# Design review: a nanobody against an Acereae RNase H type-1 domain

The surface under review lies on an RNase H type-1 domain-containing protein from Acereae. It spans several β-strands, the neighbouring loops and nearby helical residues, mixing aliphatic, aromatic and charged side chains. The binder is a 125-residue nanobody (VHH). All structures and binding outcomes here are predictions from modelled complexes, not measurements.

Target: MADLKNCSIAWNPPAQEWIKLNVDGSRNPVLGTIAAGGVIRDHRKKWLSGFALNKGTDSVNEAEVWGIFEGLKLVWKEGHKKVVVESDSQNVVLLLTKTSSINHPLLSIIQACKDMIACDWSCHILHAYRETNRVDDGLACLGHSLDLGITIFKGPPSQIIGVLEDDFKGTSFARRVPIL

Starting binder: QVQLVESGGGSVQAGGSLRLSCAASGSILKIVSMGWFRQAPGKEREGVAALDILYGKTYYANSVKGRFTVSLDNAKNTVYLQMNSLKPEDTALYYCAANTNVPDDPLSSEEYNYWGQGTQVTVSA

Predicted complex (target, then binder):
């Protein structure tokens, strides 16, 4: 077994002049639906916008990639030019940041994300641990019960107020990670 | 590609101050970290200070902590190193470096892909 250490992790705001977009996907095995959620916050931890996406039952697609696409469009529409996108899927982060995935089953949505990333802005896709990605997880879960398509939240819905306050307070979690 | 140009070096007496500047240009939208390194004659290059651009976090070598401050001017795409209480052992060629990936060790020179030409700092006793 590799040596492990305890790390204290928490959701952290972006630097001044940046915004952070946290995105998560969700699958409801009972309904057979996929959904995504995302939240945009600034360096003062202020809620700027949020969204939930109900993709319905006709897709086996990676919900998080769709969430990133819709989140990037929202960030762009709102005029932000410096964005950190966080996803708790290492596979999705790798897929969007490397140059060689032309045969992936989700090629068209992956390319659309890459096109948005390549726009005239500072846009970075990074991995975050799931413990620090709870607001967007809550929004993704809510998406299953909303109308098909995207729903925009100017203010936080009641379902995620608790986890939003945890992030604002800097609530931390212990995580054991390998020492390299 | 990314171009880094340092300035602000010079000679100063011990106890004095200098401010180094590093102007970044070119394909800078992908930069996530910038750092200052130094190399004295006959010694290995060592990390001095670094800045995480995405999260605003700063890092310092123990030998300079409390004396040096790294900062960023976003409007000018310029990183500064404010060096106070300078000592003769701070004499070195100072380099600015940048990276497009988040470094595991922000003060390790092996983490950085782009380098400036260096600016000389000389501190006399």

Numbering is sequential along each chain and follows no antibody scheme. Every mutation is in the binder and is made on the template, the best design so far. The first template is the starting binder, which has no reliably modelled position on the target.

## Trial 1: Asn29 and Ile30

With asparagine in place of Leu29 and isoleucine in place of Lys30, both in CDR1, predicted binding weakens relative to the template. The pair removes a positive charge and moves a hydrophobic side chain one place along. Neither version docks reliably, so contacts cannot explain the loss.

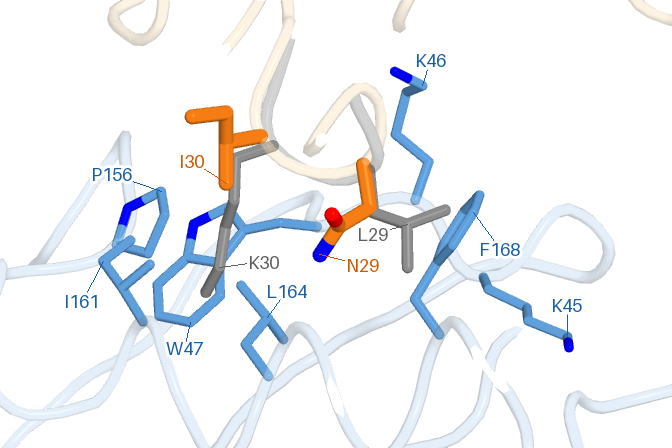
Asn29 and Ile30 (orange) and the old side chains (gray) near target Lys46, Trp47 and Phe168 (blue), with the old binder laid onto the new pose. Only one of the repeated predictions is pictured each time, with dashes for its possible hydrogen bonds; the description keeps to bonds found in a majority of the models.

## Trial 2: Thr29 and Ser30

Carrying threonine in place of Leu29 and serine in place of Lys30, the binder is expected to be weaker than the template. These short hydroxyl side chains can form hydrogen bonds but lack lysine's reach and charge. The binder's placement remains uncertain.

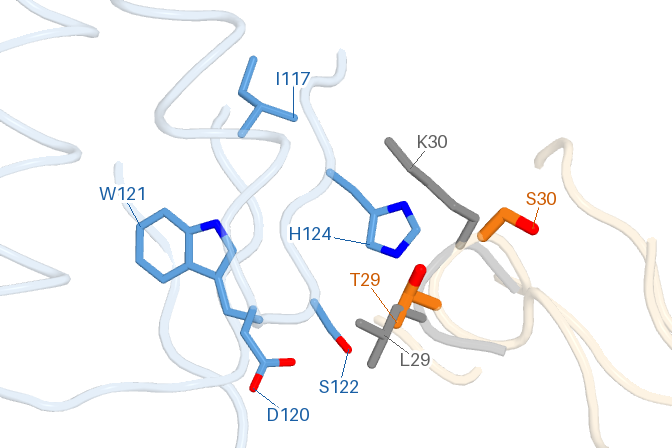
Thr29 and Ser30 near target Asp120, Trp121 and Ser122.

## Trial 3: Tyr29 and Asp55

With tyrosine in place of Leu29 and aspartate in place of Tyr55, computed affinity declines. CDR1 gains an aromatic ring while CDR2 trades one for a negative charge. No dependable complex shows which matters.

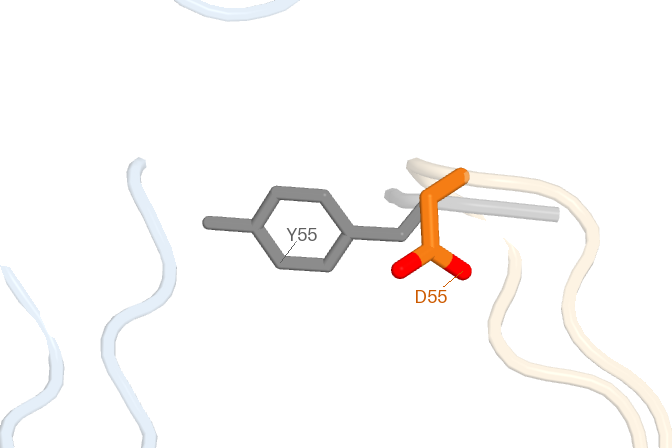
Aspartate in place of Tyr55, with the old binder laid onto the new pose and no target residue close enough to draw.

## Trial 4: Tyr29 and Leu31

For tyrosine in place of Leu29 and leucine in place of Ile31, the prediction is weaker binding. The second mutation only shifts a branch point in CDR1, so the bulky ring is a plausible suspect, but the docking is too uncertain to tell.

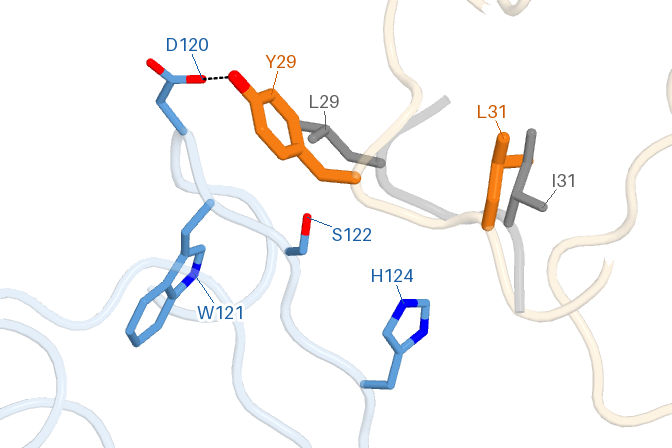
Tyr29 and Leu31 near target Trp121, Ser122 and His124.

## Trial 5: Phe29 and Arg53

Carrying phenylalanine in place of Leu29 and arginine in place of Ile53, the binder is predicted to be weaker than the template. It again lacks a settled position. No aromatic tried at 29 has helped, though each comes with a second mutation, here a positive charge in CDR2.

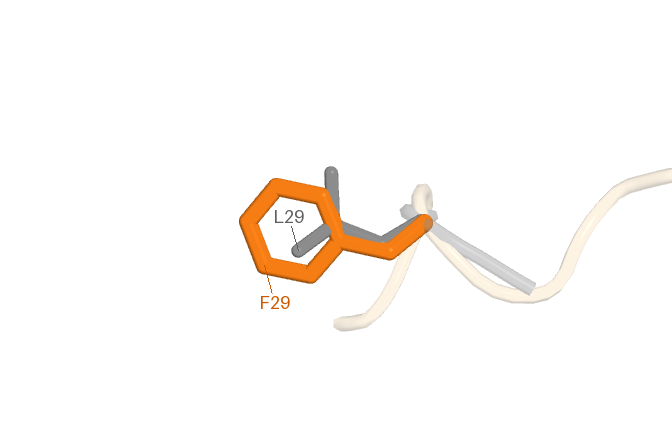
Phenylalanine in place of Leu29, with the old binder laid onto the new pose and no target residue within drawing range.

## Trial 6: Asn32 and Tyr53

With asparagine in place of Val32 and tyrosine in place of Ile53, modelled affinity falls. Branched aliphatic side chains give way to an amide in CDR1 and a large ring in CDR2. There are no trustworthy contacts to interpret.

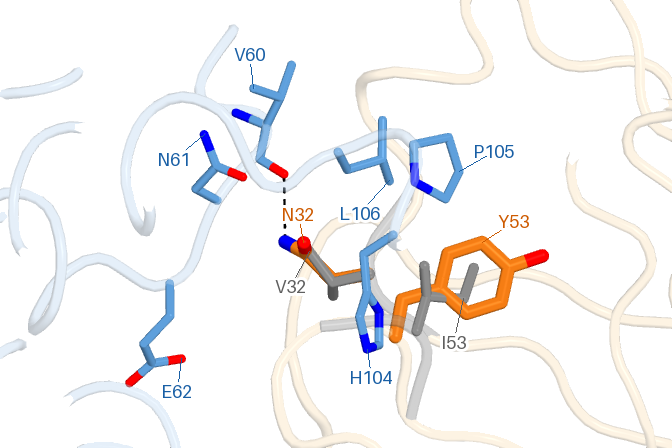
Asn32 and Tyr53 near target Asn61, Glu62 and His104.

## Trial 7: Glu55 and Asp56

For glutamate in place of Tyr55 and aspartate in place of Gly56, the prediction is weakened binding. CDR2 becomes more acidic and loses glycine's backbone freedom. Either could matter, but the complex stays poorly defined. The starting binder is still the template.

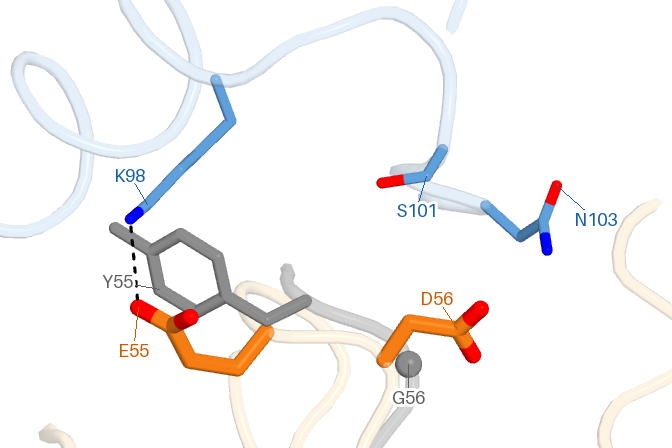
Glu55 and Asp56 near target Lys98, Ser101 and Asn103.

## Trial 8: Asn29

Carrying asparagine in place of Leu29, the binder is expected to be stronger than the template, and it now takes a well-defined position. Asn29 lies against target Trp121 and Ser122, where a loop runs into a strand. Its side chain hydrogen-bonds to Ser122 and its backbone to target His124. An amide offers polar bonding that leucine cannot, which may help fix CDR1 in place.

This variant becomes the template. It differs from trial 1 only in keeping Lys30, which points to isoleucine at 30 as the cause of that earlier loss.

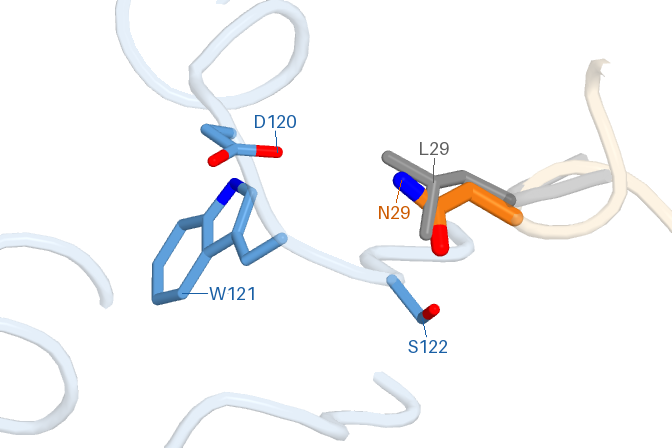
Asparagine in place of Leu29, with target Asp120, Trp121 and Ser122.

## Trial 9: Val53

With valine in place of Ile53, computed affinity is about on par with the template. Both side chains rest against Trp18 in a target loop, so isoleucine's extra carbon appears to add little. The template keeps Ile53.

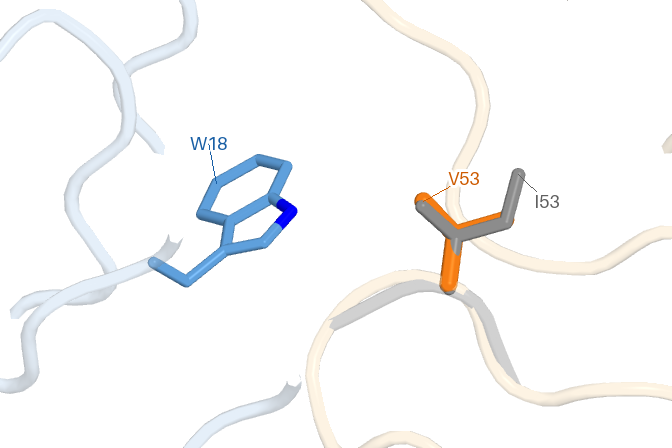
Valine in place of Ile53, beside target Trp18.

## Trial 10: Ala32 and Pro54

For alanine in place of Val32 and proline in place of Leu54, the prediction is much stronger binding, and both are carried forward. Their own contacts are unchanged. Ala32 sits against target His124, while Pro54 meets target Trp18, Val84 and His124 and keeps a backbone-to-backbone hydrogen bond with target Ala15.

The differences appear elsewhere in CDR1. The Asn29 side chain switches its hydrogen bond from target Ser122 to Asp120, and its backbone switches from His124 to Ser122. Lys30 gains a hydrogen bond to the backbone of the target's helical Ile117. Smaller side chains may let the binder seat differently, and proline may stiffen CDR2, but neither mutation can be credited alone.

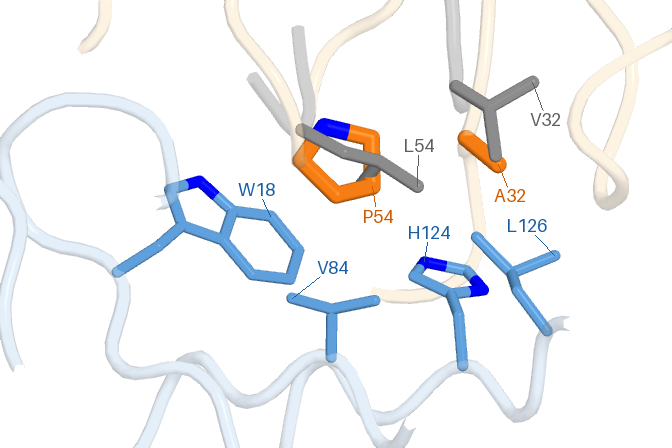
Ala32 and Pro54 with target Trp18, Val84, His124 and Leu126.

## Trial 11: Pro53 and Arg57

Carrying proline in place of Ile53 and arginine in place of Lys57, the binder is predicted to be weaker than the template. Position 53 trades its packing against target Trp18 for a backbone hydrogen bond to it, and position 57 makes no lasting contact either way. Binder Ile31 gains a backbone hydrogen bond to target His124, but Pro54 loses touch with target Val84 and His124. Consecutive prolines may reshape CDR2, giving up packing that the new bonds do not repay.

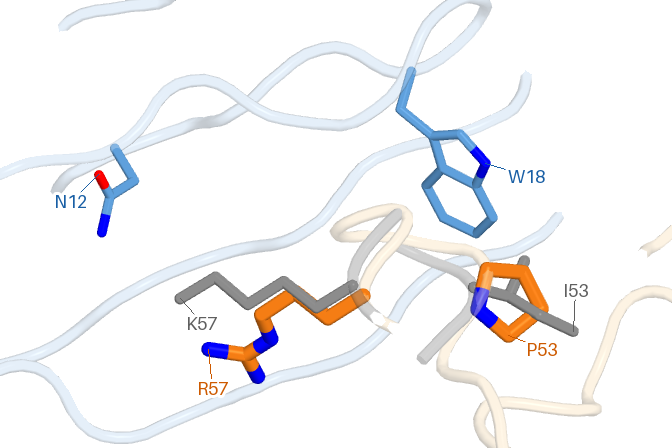
Pro53 and Arg57 with target Asn12 and Trp18.

## Trial 12: Asp100 and Gly102

With aspartate in place of Thr100 and glycine in place of Val102, both in CDR3, modelled affinity drops sharply. Position 100 only grazes target His124 in either form. Val102 packs against the target's strand residue Leu126, which glycine hardly reaches. Lost hydrophobic contact is a likely cause, though the added charge or a looser loop could contribute.

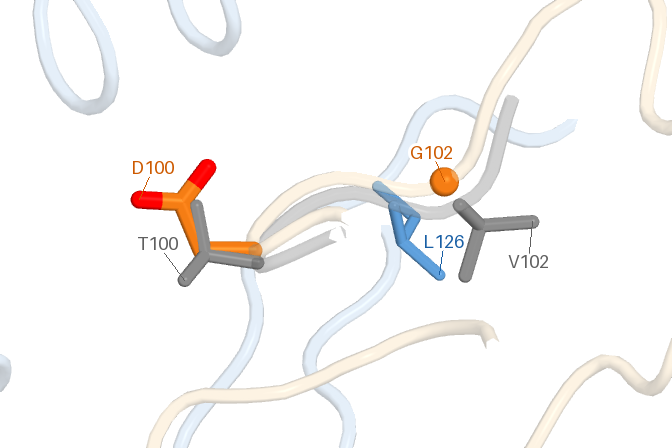
Asp100 and Gly102 with target Leu126.

## Trial 13: Glu54 and Phe55

For glutamate in place of Pro54 and phenylalanine in place of Tyr55, the prediction is far weaker binding, and the complex is no longer reliably modelled. In the template, Tyr55 lies against target Lys20, Val84 and Leu126 and hydrogen-bonds to target Glu86. Phenylalanine lacks the hydroxyl for that bond. Glutamate, meanwhile, brings a charge to the largely nonpolar site around target Trp18 and Val84. The trial cannot separate these effects.

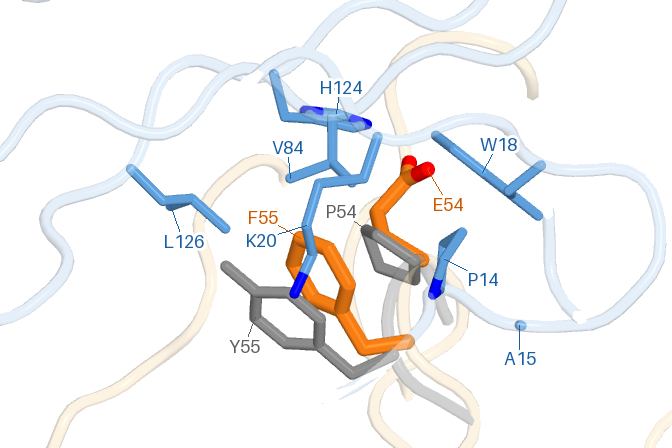
Glu54 and Phe55 near target Trp18, Lys20, Val84 and Leu126, with the variant laid onto the earlier design's pose.

## Trial 14: Ala33 and Leu55

Carrying alanine in place of Ser33 and leucine in place of Tyr55, the binder is expected to be stronger, and it becomes the template. Position 33 in CDR1 has no persistent target contact before or after. Leu55 keeps the packing against target Val84 and Leu126 but gives up the Lys20 contact and the Glu86 hydrogen bond.

That bond therefore seems dispensable, which shifts suspicion in trial 13 toward Glu54. Leucine may fit the aliphatic patch better than a ring does, although Ala33 could also help indirectly.

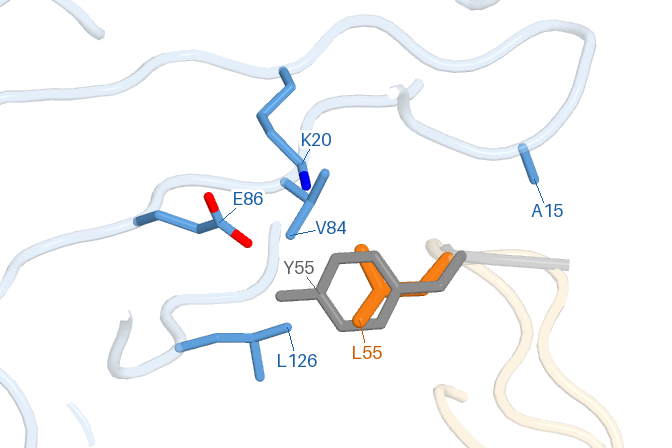
Leucine in place of Tyr55, with target Lys20, Val84, Glu86 and Leu126.

## Trial 15: Gln54 and Tyr100

With glutamine in place of Pro54 and tyrosine in place of Thr100, computed affinity declines steeply and the binder's placement becomes uncertain. In this template, Pro54 retains its contacts and the Thr100 backbone hydrogen-bonds to target His124. Both long polar replacements for Pro54 coincide with a large loss, suggesting that the site disfavors them, charged or not. A bulky Tyr100 could share the blame here.

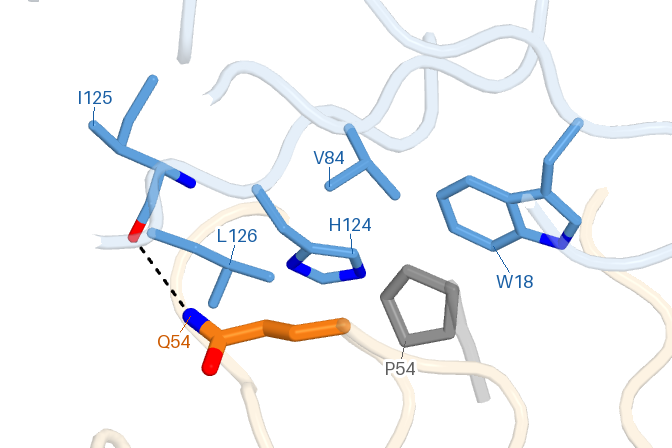
Glutamine in place of Pro54, with target Trp18, Val84, His124 and Leu126.

## Trial 16: Asn52 and Leu100

For asparagine in place of Asp52 and leucine in place of Thr100, the prediction is improved binding, and both join the template. Position 52 in CDR2 makes no regular target contact in either form. Position 100 loses its backbone hydrogen bond to target His124 and now only brushes it. The contacts do not explain the gain, which might come from removing a charge or from altered loop shape.

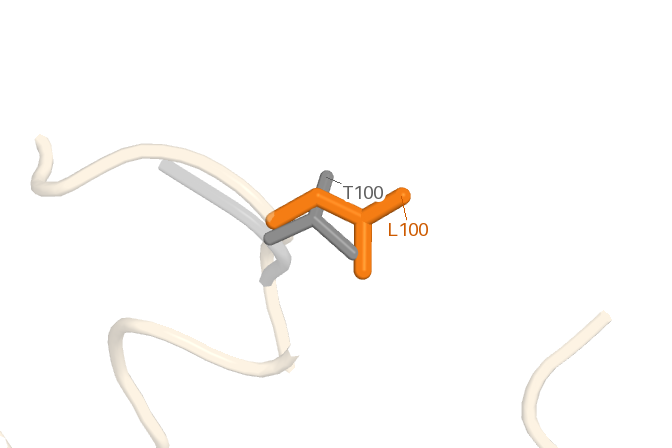
Leucine in place of Thr100, with no target residue close enough to draw.

## Trial 17: Pro109

Carrying proline in place of Ser109, the binder is predicted to bind about as well as the template. Neither residue at this CDR3 position stays in contact with the target, consistent with the lack of effect. Ser109 is kept.

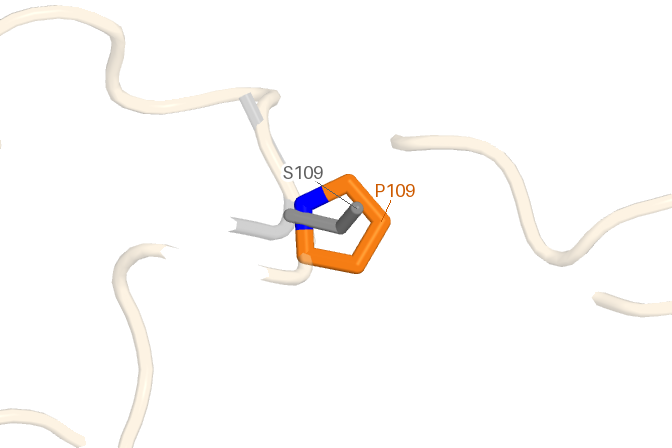
Proline in place of Ser109, with no target residue within drawing range.

## The resulting design

The best design comes from trial 16 and carries Asn29, Ala32, Ala33, Asn52, Pro54, Leu55 and Leu100. It is predicted to bind far better than the starting binder, through a confidently modelled interface.

Final binder: QVQLVESGGGSVQAGGSLRLSCAASGSINKIAAMGWFRQAPGKEREGVAALNIPLGKTYYANSVKGRFTVSLDNAKNTVYLQMNSLKPEDTALYYCAANLNVPDDPLSSEEYNYWGQGTQVTVSA

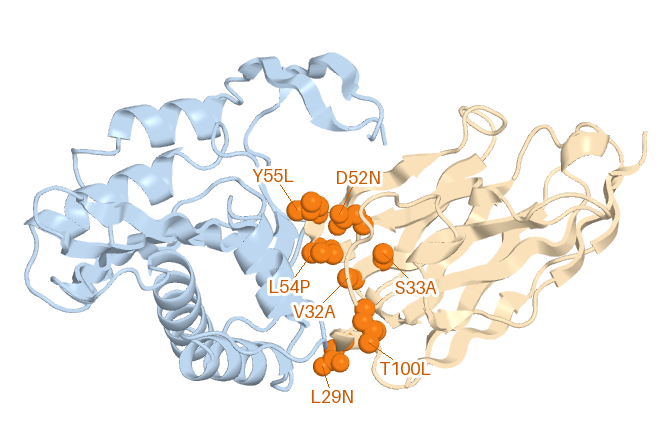
The whole final complex, with the target pale blue, the binder pale orange and side chains that differ from the start as orange spheres.

## What this target wants

The predictions favor polar anchoring from CDR1. Binder Asn29, the only mutation shown to help on its own, hydrogen-bonds to target Asp120 and Ser122. Lys30 reaches the backbone of target Ile117, Cys119 and Trp121, a role suited to a long, positively charged donor.

Beside that anchor, they favor modest nonpolar side chains over target Trp18, Val84, His124 and Leu126. Ala32 meets His124, and isoleucine or valine at 53 covers Trp18. Pro54 sits among Trp18, Val84 and His124 while bonding to the backbone of target Ala15. Leu55 covers Val84 and Leu126, and Val102 also packs against Leu126. Ala33, Asn52 and Leu100 accompany predicted gains but have no clear interface role.

The predictions argue against replacing Lys30, and against aromatics at 29, proline or large side chains at 53, long polar residues at 54, acids at 55, and Asp100 with Gly102. Most of these warnings rest on paired mutations, so they are provisional. They also favor preserving CDR2's hydrophobic packing over trading it for extra hydrogen bonds.